A patch of greasy side chains on β-strands, bordered by loops and a glycine-rich tail that offers little but backbone, asks two things of a binder: it has to cover nonpolar surface and find partners for exposed peptide groups. That is the problem on this MoaD/ThiS family protein from the TACK group of archaea, and the binder here is a nanobody. All the structures and binding changes are computed from predicted interfaces, and none is measured.

The target sequence is: MVKIIALGFLTKYVGGSVIEVKLDSPKRVRDILDIPPEAQNRVIILVNNSPGTFDSIVDDDDTITIMPVIGGG

The starting nanobody is: QVQLQESGGGLVQAGGSLRLSCKASGIILRDYVNTWYRQAPGKERELVALIDTAGYTDTVDSVKGRFTISRDNVQNTVYLEMNNLKPEDTAVYYCNAFDLDVRKMYWGQGTQVTVSS

The predicted pose of the binder on its target:
């Protein structure tokens, strides 16, 4: 199972604050998460507590954490 | 050199309170996403709370209503106020600063919190 942890407004896109998904094969984060394009630039993605992206490859036993970016640069 | 120094951990009875501090040098904390993580024996490090560059705060469900993150920009320090502590809160607590631009994390050394029943 890949574990998905979501904070803030992101919980509505993944269906909860902690979700587990079984993967049949390695997948990109973008293929597991259904985040609309207009929100994607406001998402911090971590894979196993390290910086990741929507293109990061994950498999079972990995953890994806998504956190909102509210402040701007 | 960037340094994050946690303090304020210790032994406390269930129902008690602690305030953790994370003082930074070499960076200005408000320019980073600041987070607290914890790691219990035999478990993976887990997210606890965050405060972003705009001052938006959030906590994970397991500590919501009991833990509060805050930042003092004059002292360049992030705090975690922990109330109504439970034995399952026992862990080493780590401060983290995340630079969104270069995607680099800085970690503190950790401070032990032990909650006895």

Numbering runs sequentially along each chain, with no antibody scheme. Every mutation is in the nanobody and is made on the template, the best design so far.

Round 1 is D58Q+F98D+R103T. In CDR2, D58 hydrogen-bonds to the backbone of target G8. In CDR3, F98 rests on target I44 and P51, while R103 lies against P51 and bonds to the backbone of G52. Modelled with the target, the variant seems a far weaker binder, and the template stays. No reliable pose emerges. A carboxylate on a nonpolar patch is a plausible culprit, but the three mutations cannot be separated.

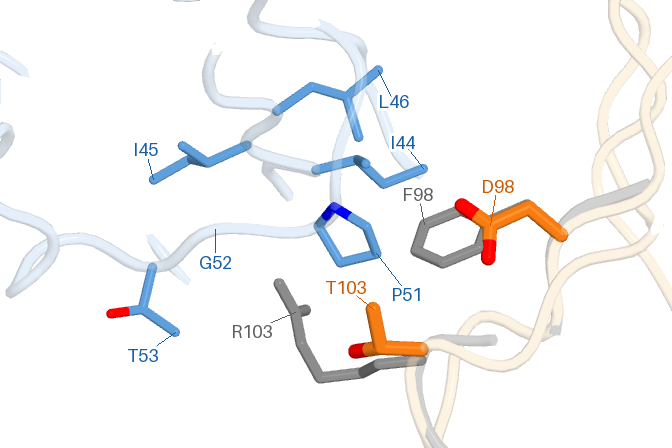
F98D and R103T, laid onto the earlier pose near target I44, P51 and G52, with old side chains gray, new ones orange and target residues blue. Dashes in these pictures mark polar contacts in a single prediction; the discussion ignores those that don't recur across predictions.

Round 2, D58I+F98I+R103V, replaces the same G8, I44, P51 and G52 contacts with branched aliphatic side chains. This variant is predicted to bind far less tightly than the template, and is dropped. Again the model cannot place it with confidence. Hydrophobicity alone apparently cannot substitute for the original shapes and hydrogen bonds.

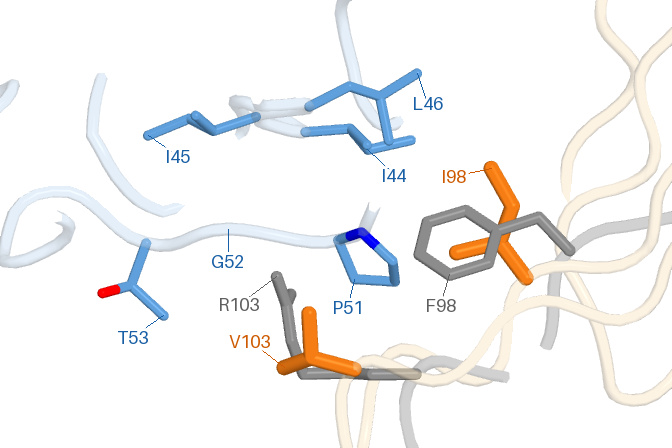
R103V and F98I beside target I44, L46, P51 and G52.

Round 3 makes D58E alone, lengthening the acid that bonds to target G8. The nanobody is predicted to bind more tightly, and this becomes the template. E58 keeps the backbone bond and also leans on target L7 and P68, while nanobody V60 comes into contact with L7. The extra methylene probably adds packing without costing the polar interaction.

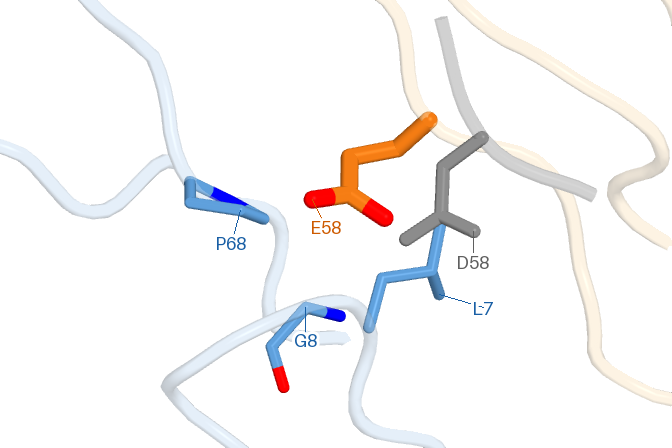
D58E with target L7, G8 and P68.

Round 4 applies the same extension in CDR3, D101E, where the aspartate only grazes target G73. The variant is expected to associate about as readily as the template, so D101 stays. E101 finds no lasting partner, and nanobody V60 loses touch with L7. This position seems too peripheral for the added length to matter.

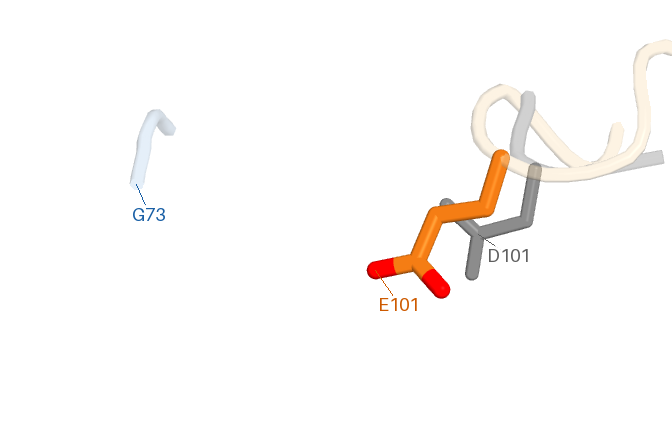
D101E near target G73.

Round 5 is M105Q, at a CDR3 methionine lying across target L46 and P51. In the modelled complex it looks a weaker binder and is set aside. Q105 keeps P51 and bonds to the backbone of target N49, but gives up L46. Nanobody R103 also comes off P51, although L100 picks up target V69. The new hydrogen bond probably does not repay the lost nonpolar cover.

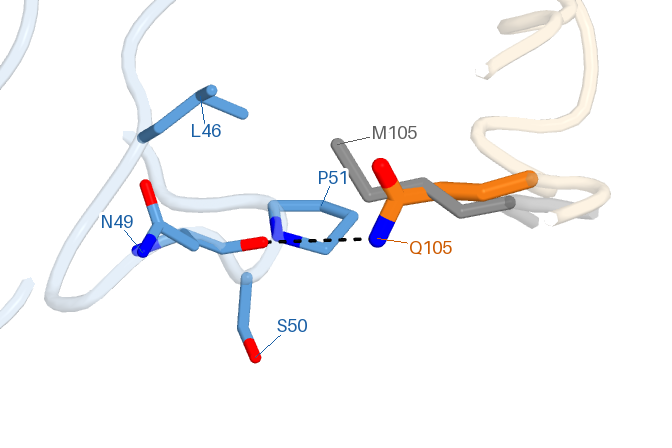
M105Q among target L46, N49 and P51.

Round 6, M105W, puts an indole in place of the methionine over target L46 and P51. Taken alone, it is predicted to bind far less tightly, and M105 remains. There is no trustworthy pose to inspect. Together with the glutamine result, this suggests a site suited to a nonpolar side chain that is also slim and flexible.

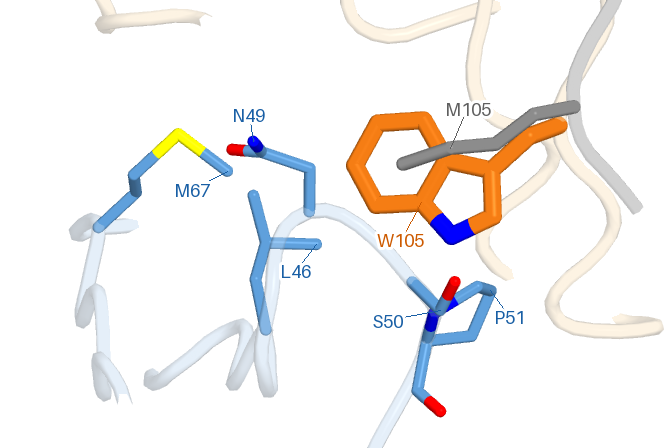
M105W with target L46, N49, P51 and M67.

Round 7 is E58V+F98V+R103S, shortening the residue that meets target L7, G8 and P68 along with the pair covering I44, P51 and G52. Computed binding falls sharply, and the template is unchanged. No convincing complex forms in the model. The short side chains presumably cannot reach the old partners, though no single loss can be blamed.

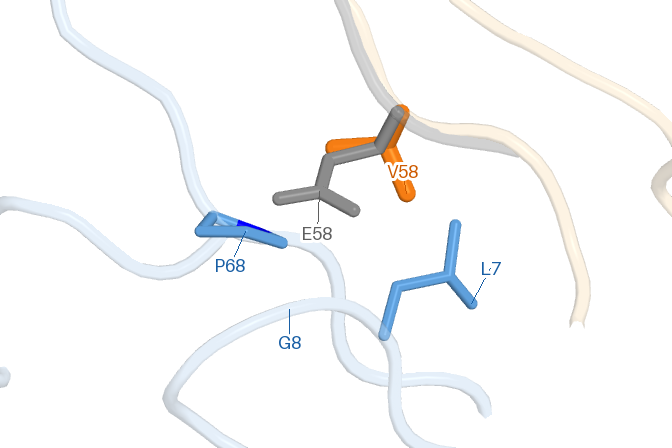
E58V, laid onto the earlier pose, with target L7, G8 and P68.

Round 8 turns to CDR1 with V33Y, where the valine touches target I44. The variant is expected to associate far more readily and takes over as the template. Y33 keeps I44, extends to M67 and hydrogen-bonds to the backbone of P68. Nanobody L50 gains contact with target L7, while E58 leaves P68 and V60 leaves L7. Tyrosine seems to suit both halves of the local chemistry, with a ring for the hydrophobic side chains and a hydroxyl for the backbone beside them.

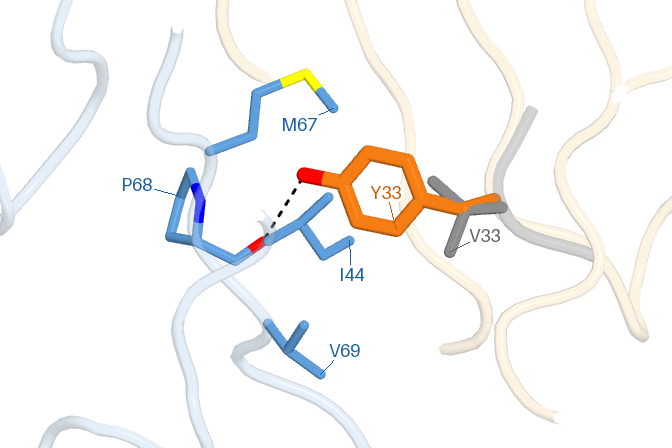
V33Y with target I44, M67, P68 and V69.

Round 9 is T53Y, at a CDR2 threonine with no consistent target contact. The modelled variant seems no different as a binder and is not adopted. Y53 does reach target V69 and G73, but contact with a presumably mobile tail may be worth little by itself.

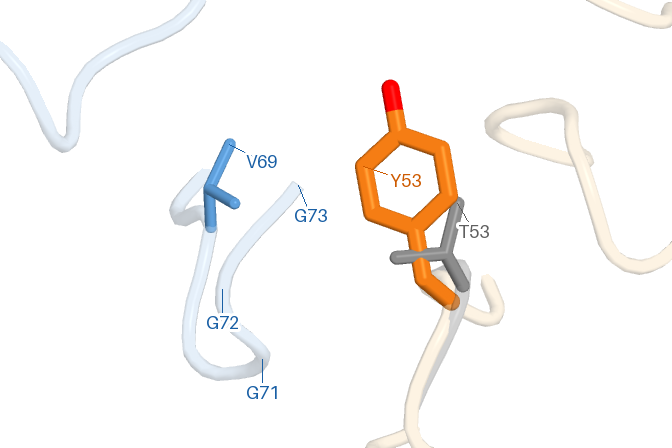
T53Y beside target V69 and G71 to G73.

Round 10, L100E, puts a charge on a CDR3 position that sits against target I44. The variant is predicted to bind less tightly than the template, so the leucine stays. E100 still touches I44, and the contacts alone do not explain the drop. A carboxylate may be costly to desolvate in these surroundings.

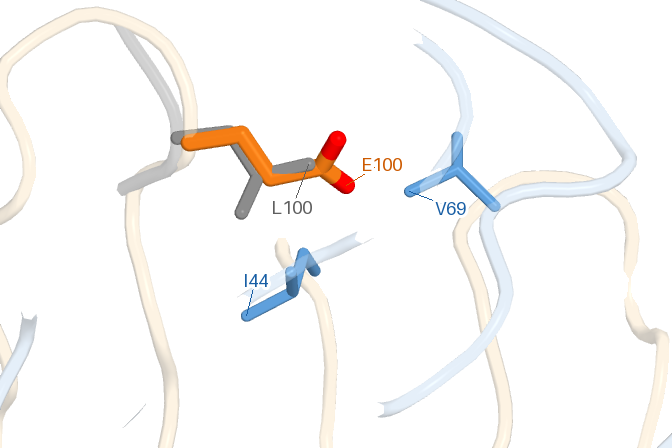
L100E next to target I44 and V69.

Round 11 is Y33G+Y56V+E58L. Y33 spans target I44, M67 and P68, Y56 in CDR2 covers P68 and I70, and E58 now rests on L7 and G8. The nanobody is predicted to bind far less tightly, and the set is discarded. Its placement becomes uncertain. Removing both rings probably strips away much of the packing, but the change at 58 could contribute too.

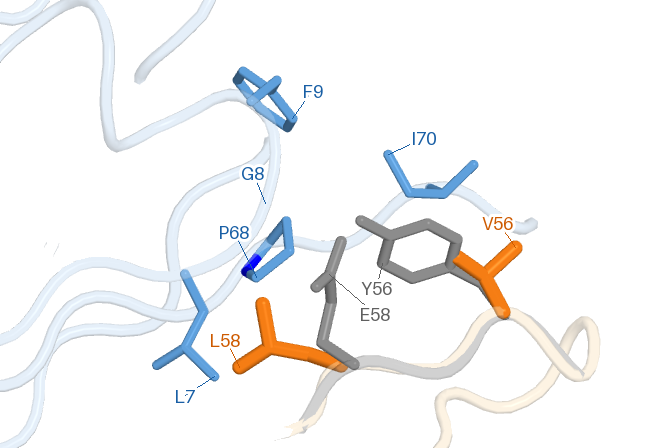
E58L and Y56V, laid onto the earlier pose, with target L7, G8, P68 and I70.

Round 12 is Y33W+T35N+T59W. Besides the tyrosine on target I44, M67 and P68, it changes T35 in CDR1 and T59 in CDR2, which merely brush target M67 and L7 respectively. Association is computed to be much less favorable, and the template holds. W33 covers I44, M67 and V69 but lacks the bond to P68, N35 has no stable contact, and W59 still only skims L7. Nanobody F98 gains target L46, while D52 loses its bond to the I70 backbone. The missing hydrogen bonds may outweigh the added packing, though no mutation is isolated.

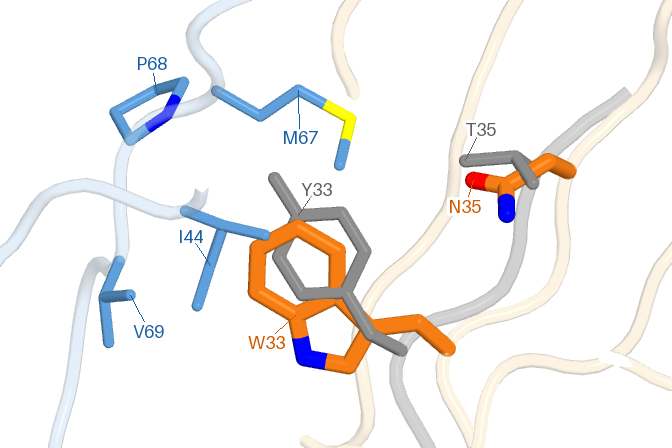
Y33W and T35N with target I44, M67, P68 and V69.

Round 13, L100T, shortens the leucine against target I44. The modelled variant appears a weaker binder and is not kept. T100 still meets I44, so any explanation is tentative: a small polar side chain may cover it less well.

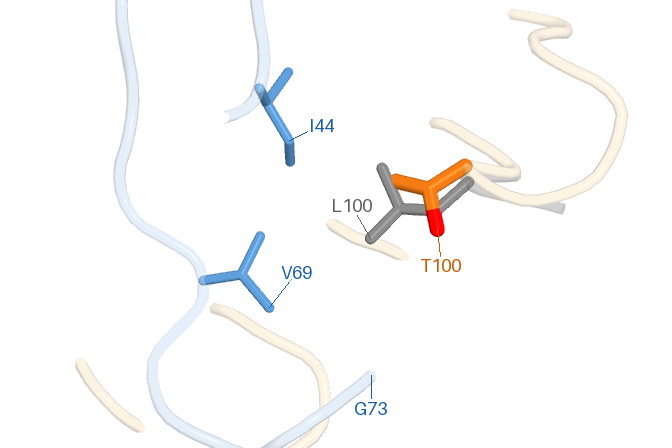
L100T with target I44, V69 and G73.

Round 14 makes F98R alone, replacing the ring on target I44 and P51. This variant is expected to bind far less tightly, and F98 stays. The model finds no dependable pose, plausibly because a charged group now faces a nonpolar patch. Here the loss belongs to position 98, which makes it a reasonable suspect in rounds 1, 2 and 7 as well.

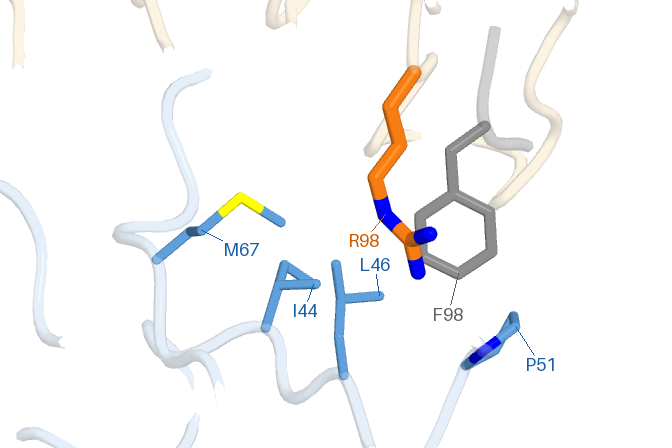
F98R among target I44, L46, P51 and M67.

Round 15 is I28T+T53Y+A54S. Neither I28 in CDR1 nor T53 holds a steady contact, while A54 in CDR2 touches target G71. Tighter binding is predicted, and all three mutations enter the template. T28 stays clear of the target, Y53 lies on V69 and G72, and S54 keeps G71. Nanobody Y33 also packs against target P68 and V69. Since T53Y alone made no clear difference, the gain seems to need one or both of its companions, perhaps through a small shift in the loops.

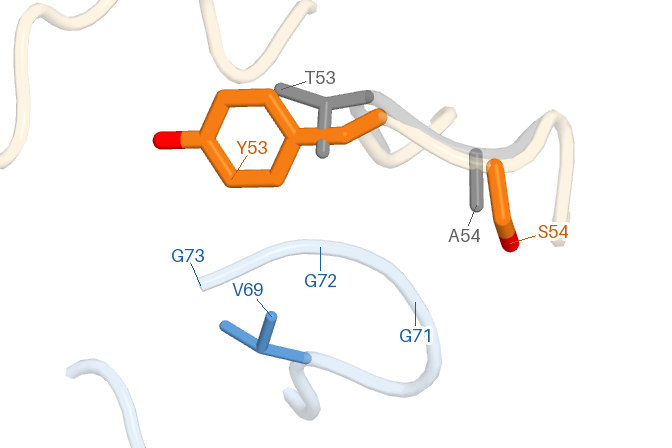
T53Y and A54S along target V69 and G71 to G73.

Round 16, E58Y, puts a ring where glutamate meets target L7 and G8. The variant is expected to associate much less readily, so E58 is retained. No pose is well supported. This corner may lack room for an aromatic group, or may depend on the carboxylate.

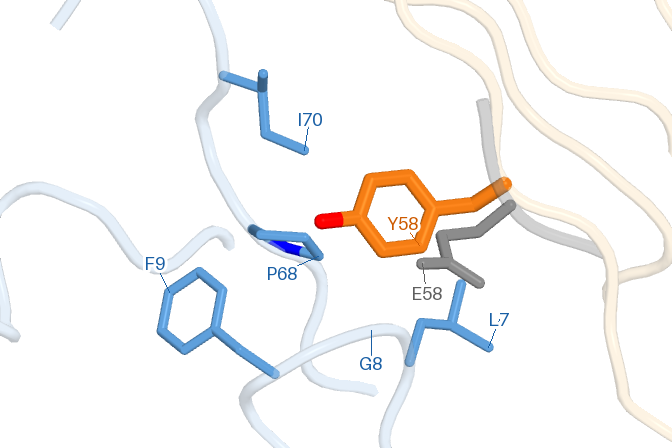
E58Y near target L7, G8, F9 and P68.

Round 17 returns to L100E, with the leucine still against target I44. Modelled on the current template, it seems a stronger binder and is carried forward. E100 touches I44 just as it did in round 10, so the contacts do not account for the reversal. The backgrounds differ only by I28T+T53Y+A54S, which may change the surroundings of the carboxylate.

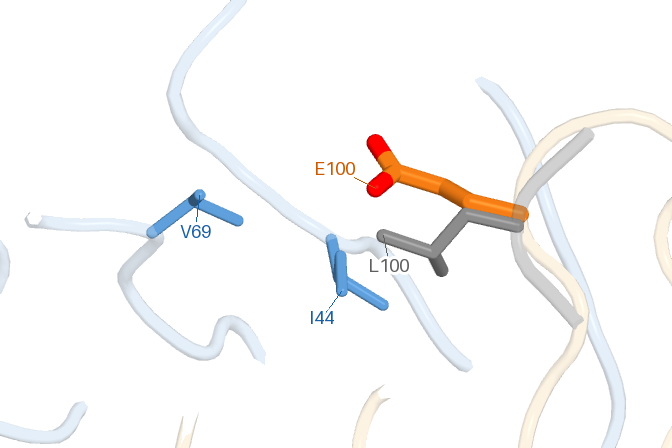
L100E with target I44 and V69.

The best design overall carries I28T+V33Y+T53Y+A54S+D58E+L100E. It has a confidently modelled interface and is predicted to bind far more tightly than the starting nanobody.

Its sequence is: QVQLQESGGGLVQAGGSLRLSCKASGITLRDYYNTWYRQAPGKERELVALIDYSGYTETVDSVKGRFTISRDNVQNTVYLEMNNLKPEDTAVYYCNAFDEDVRKMYWGQGTQVTVSS

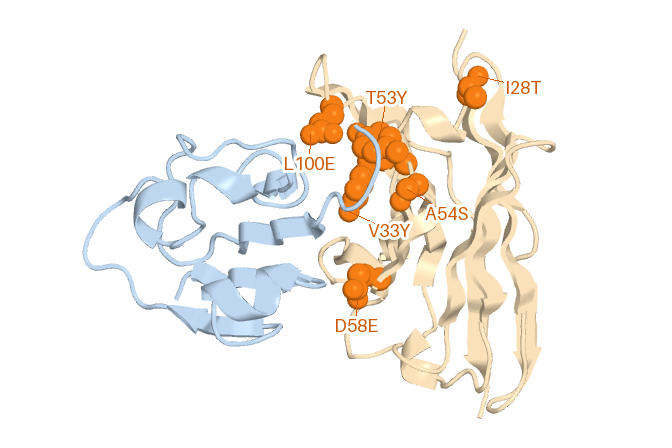
The whole final complex, with the target pale blue, the nanobody pale orange and the side chains that differ from the start as orange spheres.

The predictions favor a binder that covers the hydrophobic patch with well-fitted side chains and hydrogen-bonds to the backbone around it. Tyrosine at nanobody position 33 gives the largest isolated gain, bridging target I44 and M67 while bonding to P68. Phenylalanine is favored at 98 over I44 and P51, flexible methionine at 105 over L46 and P51, and glutamate at 58 beside L7 and G8.

Other nanobody contacts persist without being tested individually. L47 and L50 cover target L7 and M67, D52 bonds to the backbone of I70 and G71, Y56 lies on I70, and R103 holds P51 and G52. From the framework, Y37 and R45 meet target N49, and D61 bonds to S17.

The predictions argue against arginine at 98, glutamine or tryptophan at 105, tyrosine at 58, and replacing several of these central residues at once. An added contact does not guarantee a predicted gain, and some choices depend on the background: Y53 is part of an improvement only alongside T28 and S54, and glutamate at 100 is favored only once those three are in place.